# Designing a nanobody against a Castellaniella antitoxin protein

The target is the antitoxin Xre/MbcA/ParS toxin-binding domain-containing protein from Castellaniella.

Target sequence: MNEYMALESVDIIDVVRMGVPALAIDDLARGMGVPSARLITWMGWPVAAIERKIRARSALSKAAGGQVFLLIQLISQIQQMVNESGNPDGFDAAAWLGNWLTELNPALGCVSPGEYMDTAAGFSLLSDTLARMQSGAYV

Starting nanobody, numbered sequentially along the chain: DVQLQASGGGSVQAGGSLRLSCVASQNLLYAAYMGWYRQVPGSQRERVALISDDNTLYAGSVEGRFTISRDNAKNSIYLQMNNLKPEDSAVYYCRASSYRSYWGQGTQVTVSS

Computed backbone of the complex, before any changes:
């Protein structure tokens, strides 16, 4: 991991307290190749309420902003795993994760992994699942 | 890729003012946050100011003297630096962050006593 990750930990805390703009959800969904409404539903948020915040250019709550950063941390984990395998050129960790979250996963009881993004414990389960895949030809 | 171009640095006397500009190559200015950082040789890069939507946060050493702003139509952020002090001398870097982080090249600010 580069030097930016250590500095970003302190920055993440302050940005969450300051207010993550709801527009970040649209940007993240676009990078992941999923509809914004799908991402909002996965995070456990009311779609209409978040869409109103996006139109109003307002900030997410501290809890919701923290969830955005949990998702960003998953993307970073995937990018790091690919960087460690020695061939990161052309790899799009956000797009890969968007697809992975959508597909039904037998190891998770045949639900899409996106269903677990509504709690911190769910994000931990997803992180652990991704880490276990690293021992094979995942990515 | 997003590119950031920082400019506006220079030499001024203590008490003077400078305005730094940072232009992005695309609309990453809607992202989670943007900011200005500075670095003196031999030290860690330190945060100066953040902007996320319309909310701002400043380092205590610059609060009341520096103002971060943005112009979405120009894909730009700015740092207005007033009442400059010699300890403000540094290379200043802009940053835009979403699920990825992008840095501009630095612009030198030098404040003489």
């Amino acid at each position: 991991m580069n030097e930016y990750m250590a500095l970003e930990s302190v920055d993440i805390i302050d940005v969450v307290r300051m207010g993550v703009p709801a527009l970040a959800i649209d940007d993240l969904a676009r990078g992941m190749g999923v509809p914004s409404a799908r991402l909002i539903t996965w995070m456990g948020w009311p779609v209409a309420a978040i869409e109103r915040k996006i139109r109003a250019r307002s900030a997410l709550s501290k809890a919701a902003g923290g969830q955005v950063f949990l998702l960003i941390q998953l993307i970073s984990q995937i990018q790091q795993m690919v960087n460690e395998s020695g061939n990161p050129d052309g790899f799009d960790a956000a797009a890969w994760l968007g697809n992975w979250l959508t597909e039904l996963n037998p190891a998770l009881g045949c639900v899409s992994p996106g269903e677990y993004m509504d709690t911190a414990a769910g994000f931990s389960l997803l992180s652990d699942t991704l880490a276990r895949m690293q021992s094979g030809a995942y990515v | 890729d997003v590119q950031l171009q920082a400019s506006g640095g220079g030499s001024v006397q203590a008490g003077g003012s400078l305005r730094l500009s940072c232009v992005a190559s695309q609309n990453l200015l809607y992202a989670a946050y943007m900011g200005w950082y500075r670095q003196v040789p031999g030290s860690q890069r330190e945060r100066v100011a953040l902007i996320s939507d319309d909310n701002t946060l400043y380092a205590g050493s610059v609060e009341g003297r520096f103002t971060i702003s943005r112009d979405n139509a120009k894909n730009s952020i700015y740092l207005q630096m007033n009442n400059l002090k010699p300890e403000d001398s540094a290379v200043y870097y802009c940053r835009a962050s979403s699920y990825r982080s992008y840095w501009g090249q630095g612009t030198q600010v030098t404040v003489s006593s």

All structures here are computed models, and the binding outcomes are predicted from them rather than measured.

## Trial 1

What happens if the binder takes serine 52 to tyrosine and tyrosine 99 to asparagine? Ser52 touches target Met18 and hydrogen-bonds to the Gly19 backbone, while Tyr99 rests against target Leu28, Gly31 and Ala94.

Prediction: The variant comes out far behind its parent, the best design so far. No reliable binding pose emerges. Crowding at 52 or lost aromatic packing at 99 could be responsible.

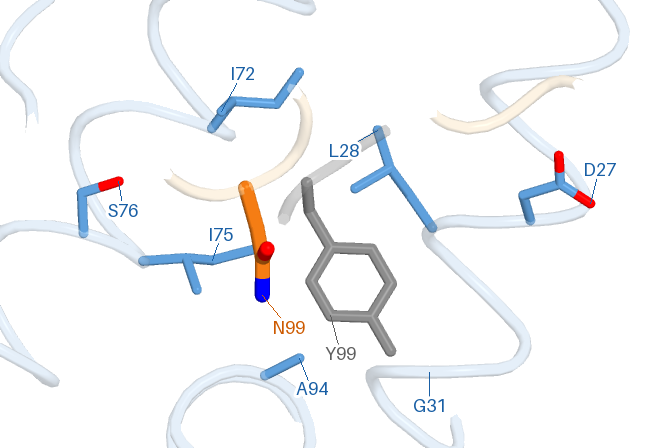
Tyrosine 99 (gray) to asparagine (orange), with target Leu28, Gly31 and Ala94 (blue). The close-ups each come from a single predicted structure, whose polar contacts are dashed; only those that persist from model to model count as bonds in the text.

## Trial 2

How about leucine 50 to proline with tyrosine 99 to isoleucine? Leu50, in CDR2, lies against target Met18, and Tyr99, in CDR3, covers the target's Leu28 patch.

Prediction: The calculation strongly disfavors the pair and cannot place the binder with confidence. Proline may distort the backbone, and isoleucine may lack the ring's reach.

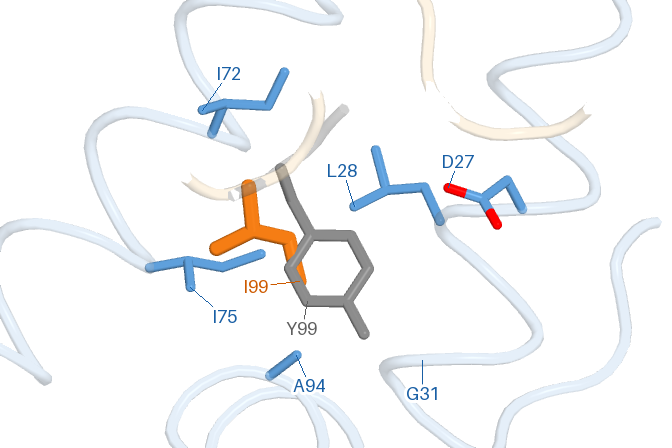
Tyrosine 99 to isoleucine, overlaid on the parent's pose near target Leu28 and Ala94.

## Trial 3

Does leucine 57 to isoleucine matter? This CDR2 leucine leans on target Asp14.

Prediction: Expected affinity is about the same, and the parent stays. Ile57 touches target Asp14 and also Met18, so either isomer seems to fit.

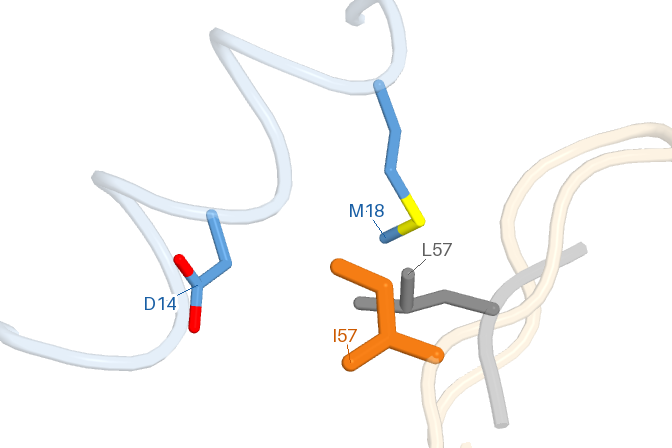
Leucine 57 to isoleucine, with target Asp14 and Met18.

## Trial 4

What follows from alanine 32 to glutamine plus tyrosine 99 to serine? Ala32, in CDR1, grazes target Val15, Pro21 and Ala24, while Tyr99 meets target Leu28, Gly31 and Ala94.

Prediction: This is expected to be a much weaker binder, with no dependable pose. Every variant lacking Tyr99 has fared this way, which implicates the ring, although each carries another substitution too.

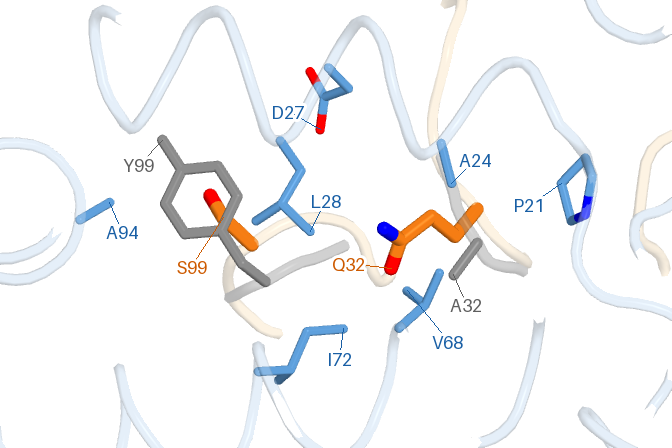
Alanine 32 to glutamine and tyrosine 99 to serine, overlaid on the parent's pose near target Ala24 and Leu28.

## Trial 5

What does serine 98 to asparagine do? This CDR3 serine only brushes target Asp27 and Ile72.

Prediction: The calculation finds little difference, so the parent is retained. Asn98 hydrogen-bonds to target Asp27, perhaps merely replacing a bond to water.

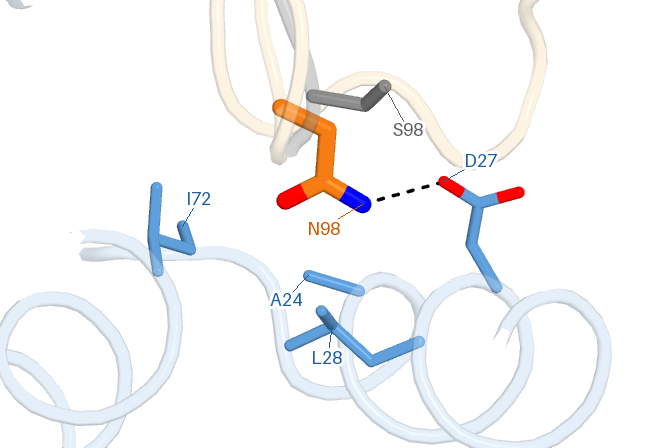
Serine 98 to asparagine, with target Asp27 and Ile72.

## Trial 6

How does alanine 32 to valine fare? The alanine's methyl group scarcely reaches target Val15, Pro21 and Ala24.

Prediction: Predicted affinity increases, making this the new parent. Val32 nestles against target Val20 and Phe69, and binder Tyr99 gains contact with target Ile75. The added methyl groups probably fill a hydrophobic gap.

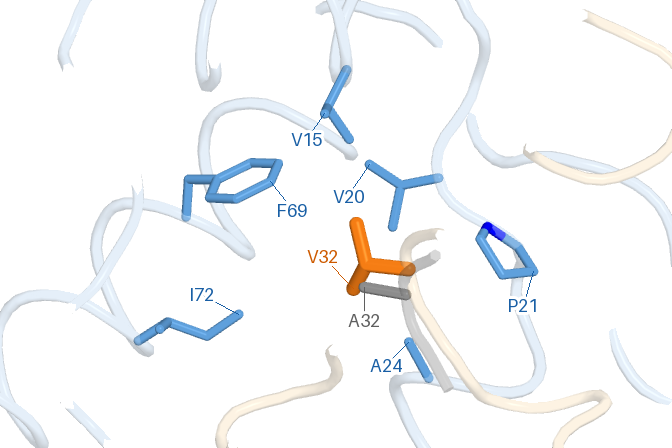
Alanine 32 to valine, with target Val20 and Phe69.

## Trial 7

What about serine 98 to threonine? In the current parent, Ser98 hydrogen-bonds to target Asp27.

Prediction: Threonine is favored by the calculation and carried forward. It loses that bond and only skims target Met5, Asp27 and Ile72, so the contacts do not explain the gain.

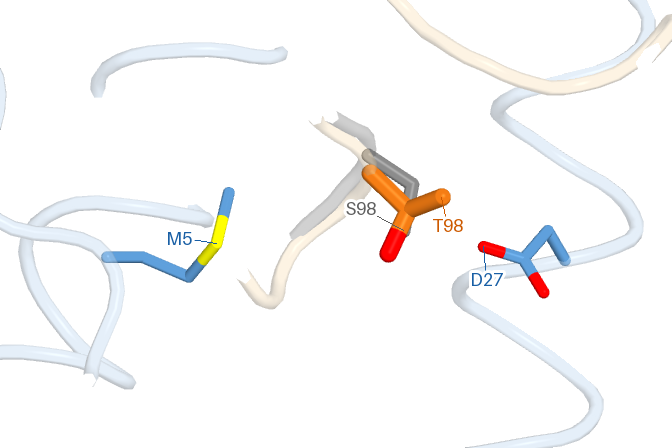
Serine 98 to threonine, with target Met5 and Asp27.

## Trial 8

Does arginine 95 to lysine change anything? This CDR3 arginine lightly touches target Leu7 and Asp11.

Prediction: The variant comes out about level, and arginine stays. Lys95 has no lasting target contact, but there was apparently little to lose in this parent.

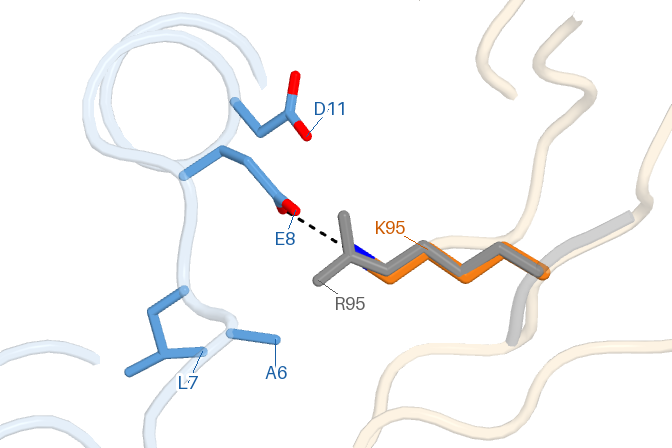
Arginine 95 to lysine, with target Leu7 and Asp11.

## Trial 9

What results from tyrosine 30 to glutamine with serine 101 to isoleucine? Tyr30, in CDR1, lies on target Leu23 and Asp27. The backbone of Ser101, in CDR3, hydrogen-bonds to that of target Glu3.

Prediction: Predicted affinity decreases, and neither is kept. Those contacts persist, and Ile101 adds one with target Met5, leaving the drop unexplained. Glutamine may cover target Leu23 less well than a ring.

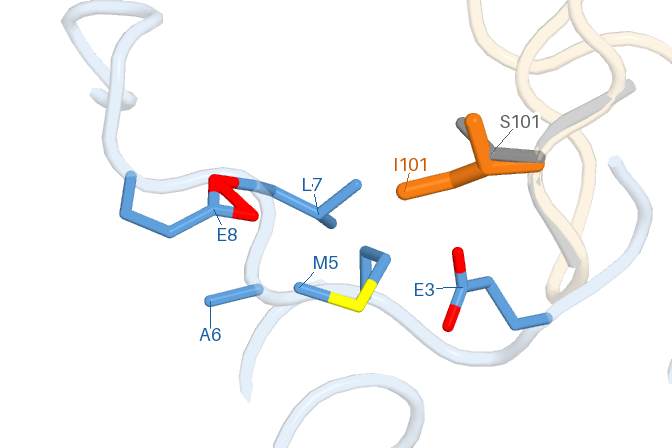
Serine 101 to isoleucine, with target Glu3 and Met5.

## Trial 10

What does leucine 50 to proline do alone? The leucine sits against target Met18.

Prediction: The variant comes out behind and is set aside. Pro50 merely grazes target Asp14, and binder Ser52 and Asn55 lose their hydrogen bonds to the target backbone. Binder Val32 shifts from target Phe69 to Met5 and Ile72. Proline probably disturbs CDR2 enough to reseat the nanobody.

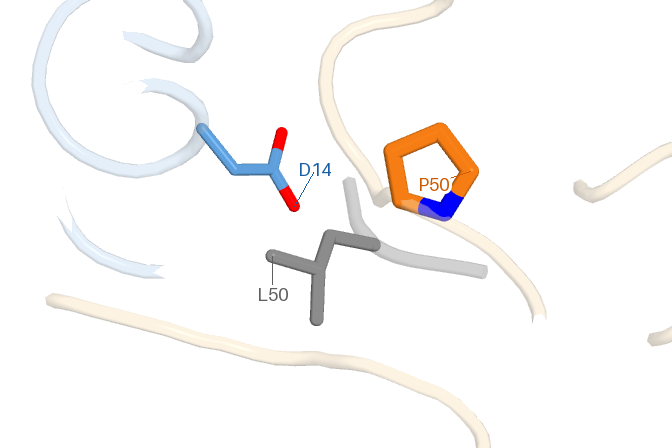
Leucine 50 to proline near target Asp14, with the parent overlaid on the new pose.

## Trial 11

How do leucine 28 to phenylalanine, aspartate 53 to serine and serine 97 to valine combine? Binder Leu28 and Ser97 have no stable target contact, and Asp53, in CDR2, just reaches target Arg57.

Prediction: The calculation favors the trio, which becomes the parent. Ser53 hydrogen-bonds to the target's Gly19 backbone, Val97 brushes target Leu7, and Phe28 remains unengaged. The new bond may help, but no substitution is tested separately.

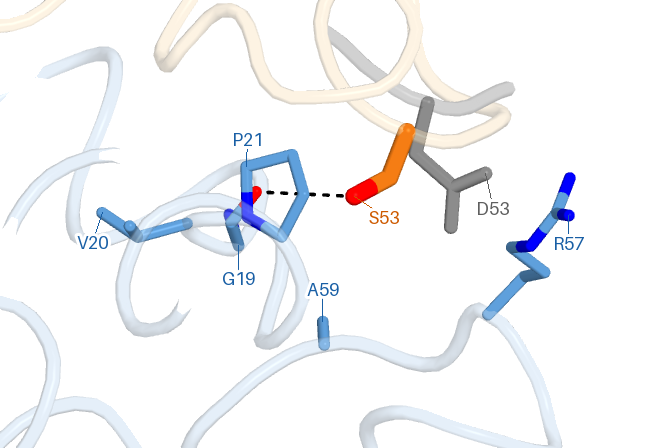
Aspartate 53 to serine, with target Gly19 and Arg57.

## Trial 12

What if CDR3 takes tyrosine 99 to arginine and tyrosine 102 to arginine? Tyr99 now contacts target Asp27, Leu28, Gly31, Ile72, Ile75 and Ala94, while Tyr102 touches target Asn2.

Prediction: Predicted affinity falls sharply, and the parent stands. No trustworthy pose is found. A charge at 99 probably suits that largely nonpolar patch poorly, though Arg102 may contribute.

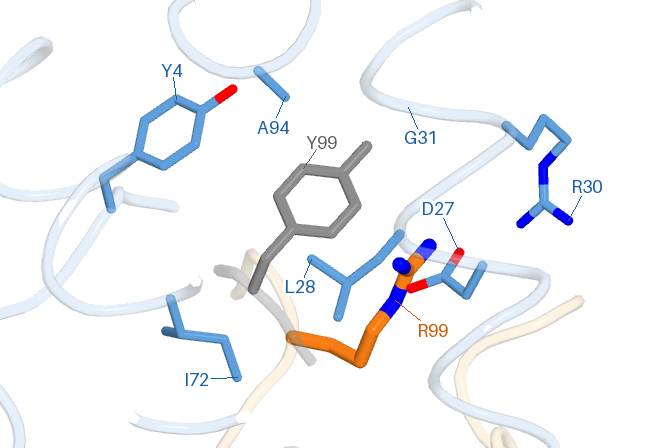
Tyrosine 99 to arginine, overlaid on the parent's pose near target Leu28 and Ile72.

## Trial 13

What comes of leucine 29 to threonine and alanine 31 to leucine in CDR1? Leu29 makes glancing contact with target Leu23 and Arg57, as Ala31 does with target Pro21.

Prediction: A far weaker binder is expected, so both are dropped. Thr29 still grazes target Leu23, and Leu31 target Pro21. Elsewhere, hydrogen bonds vanish from binder Tyr33 to target Asp11 and from binder Ser53 to target Gly19, suggesting an indirect effect through loop shape.

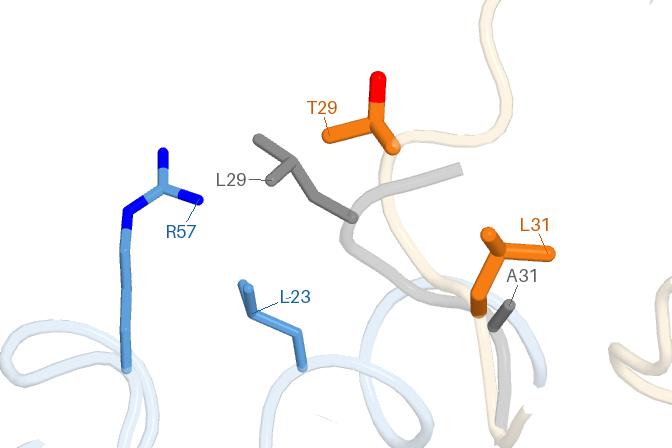
Leucine 29 to threonine and alanine 31 to leucine, with target Leu23 and Arg57.

## Trial 14

How do valine 32 to methionine, arginine 100 to lysine and tyrosine 102 to asparagine fare? Val32 meets target Val20 and Phe69, Arg100 target Tyr4, and Tyr102 target Asn2.

Prediction: The set is disfavored by the calculation and discarded. Met32 adds target Ile72, Lys100 keeps target Tyr4, and Asn102 disengages. Binder Tyr33, Arg95 and Tyr99 lose interactions with target Asp11, Glu8 and Ile75, respectively. These scattered losses may outweigh the added packing.

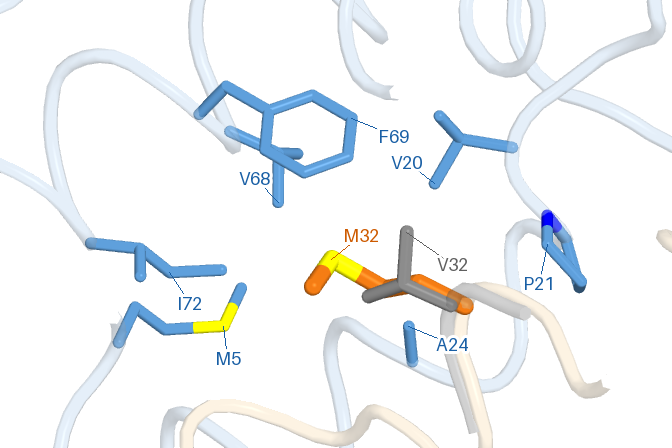
Valine 32 to methionine, with target Val20, Phe69 and Ile72.

## Trial 15

What about tyrosine 33 to aspartate with leucine 57 to valine? Tyr33, in CDR1, touches target Val15 and hydrogen-bonds to Asp11, while Leu57 rests on target Asp14 and Met18.

Prediction: Computed affinity hardly moves, and the parent remains. Asp33 still meets target Val15, and Val57 keeps leucine's contacts. Polar links to target Asp11 from binder positions 33, 37 and 95 disappear, so they may contribute little.

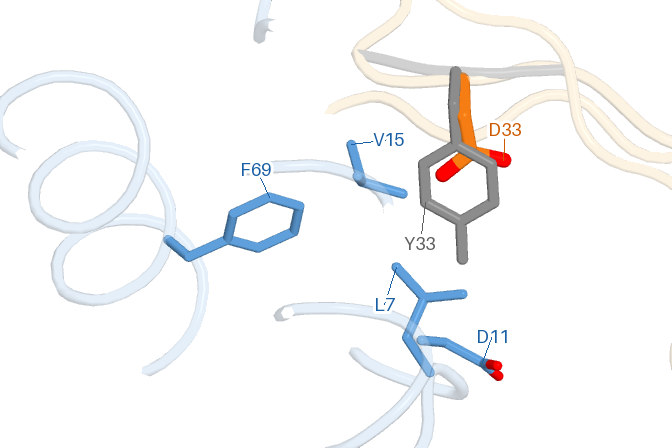
Tyrosine 33 to aspartate, with target Asp11 and Val15.

## Trial 16

Does threonine 56 to serine matter? This CDR2 threonine has only faint contact with target Met18.

Prediction: The calculation has no clear preference, so threonine stays. Ser56 touches target Met18 just as lightly, suggesting the methyl group is dispensable, although polar contacts rearrange elsewhere.

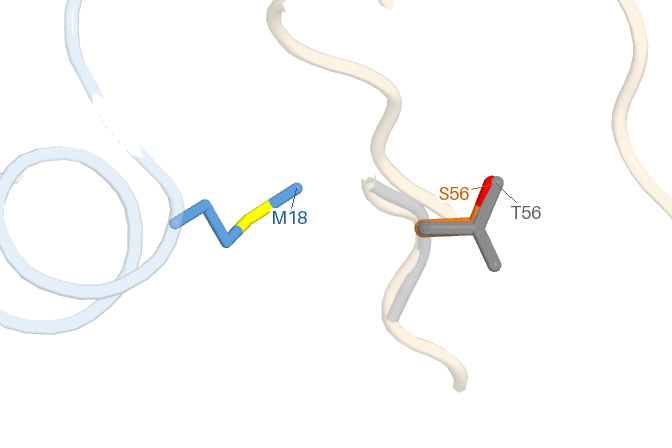
Threonine 56 to serine, with target Met18.

## Trial 17

What follows from serine 52 to alanine and serine 101 to aspartate? Ser52 touches target Met18 and bonds to the Gly19 backbone, while Ser101 pairs backbones with target Glu3.

Prediction: The pair comes out ahead and is adopted. Those hydrogen bonds go, but Ala52 stays against target Met18, Asp101 contacts target Met5, and binder Arg100 gains a salt bridge to target Asp92. Packing may matter more here than the lost bonds, though neither substitution can be credited alone.

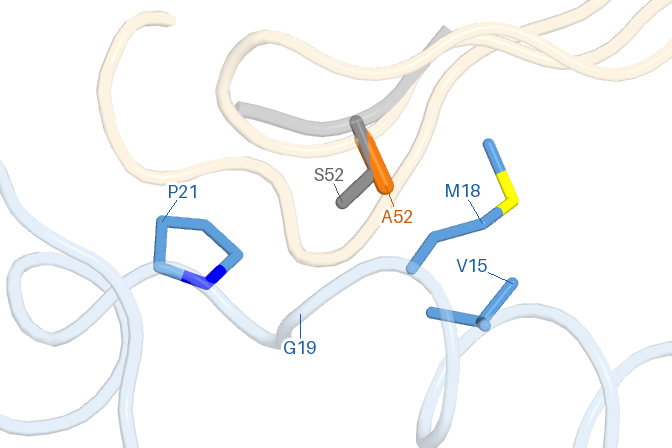
Serine 52 to alanine, with target Met18 and Gly19.

## Trial 18

What does arginine 100 to glutamine do? This CDR3 arginine forms the salt bridge with target Asp92.

Prediction: Expected affinity is essentially unchanged, and the parent is kept. Gln100 makes no persistent contact, so the bridge probably adds little.

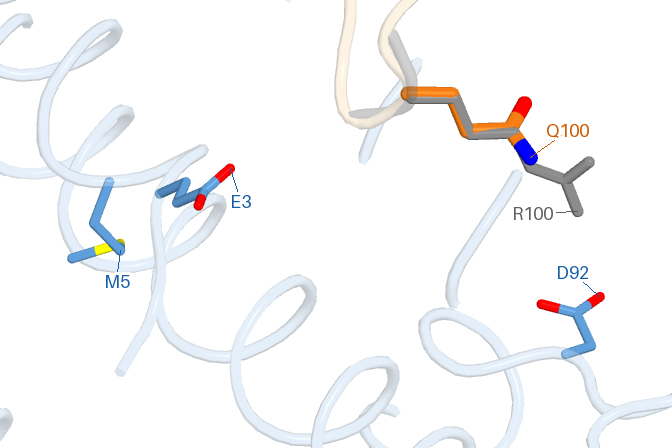
Arginine 100 to glutamine, with target Asp92.

## What this target wants

The best design comes from trial 17 and is expected to be a far stronger binder than the start. It carries Phe28, Val32, Ala52, Ser53, Val97, Thr98 and Asp101.

Final sequence: DVQLQASGGGSVQAGGSLRLSCVASQNFLYAVYMGWYRQVPGSQRERVALIASDNTLYAGSVEGRFTISRDNAKNSIYLQMNNLKPEDSAVYYCRAVTYRDYWGQGTQVTVSS

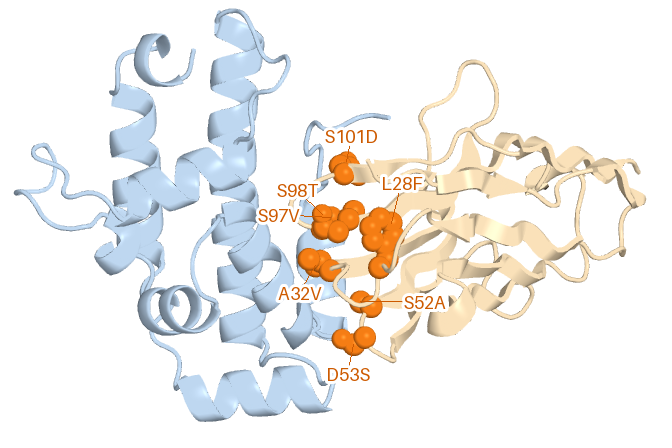
The final complex, with the target pale blue, the binder pale orange and side chains changed from the start as orange spheres.

The predictions favor well-fitted nonpolar packing: valine at binder position 32 against target Val20 and Phe69, leucine at 50 and a small residue at 52 against target Met18, and tyrosine at 99 on the target's Leu28 patch. Around these, binder Tyr30 covers target Leu23, binder Ser53 and Asn55 bond to the target backbone, and framework Arg47, never varied, pairs with target Asp11 and Asp14. Threonine is favored at binder position 98 for unclear reasons.

Binder positions 33, 56, 57, 95 and 100 appear to tolerate the substitutions tried, and an extra hydrogen bond or salt bridge need not raise predicted affinity. The calculations disfavor proline at 50, the joint change to Thr29 and Leu31, and every tested combination that removes Tyr99.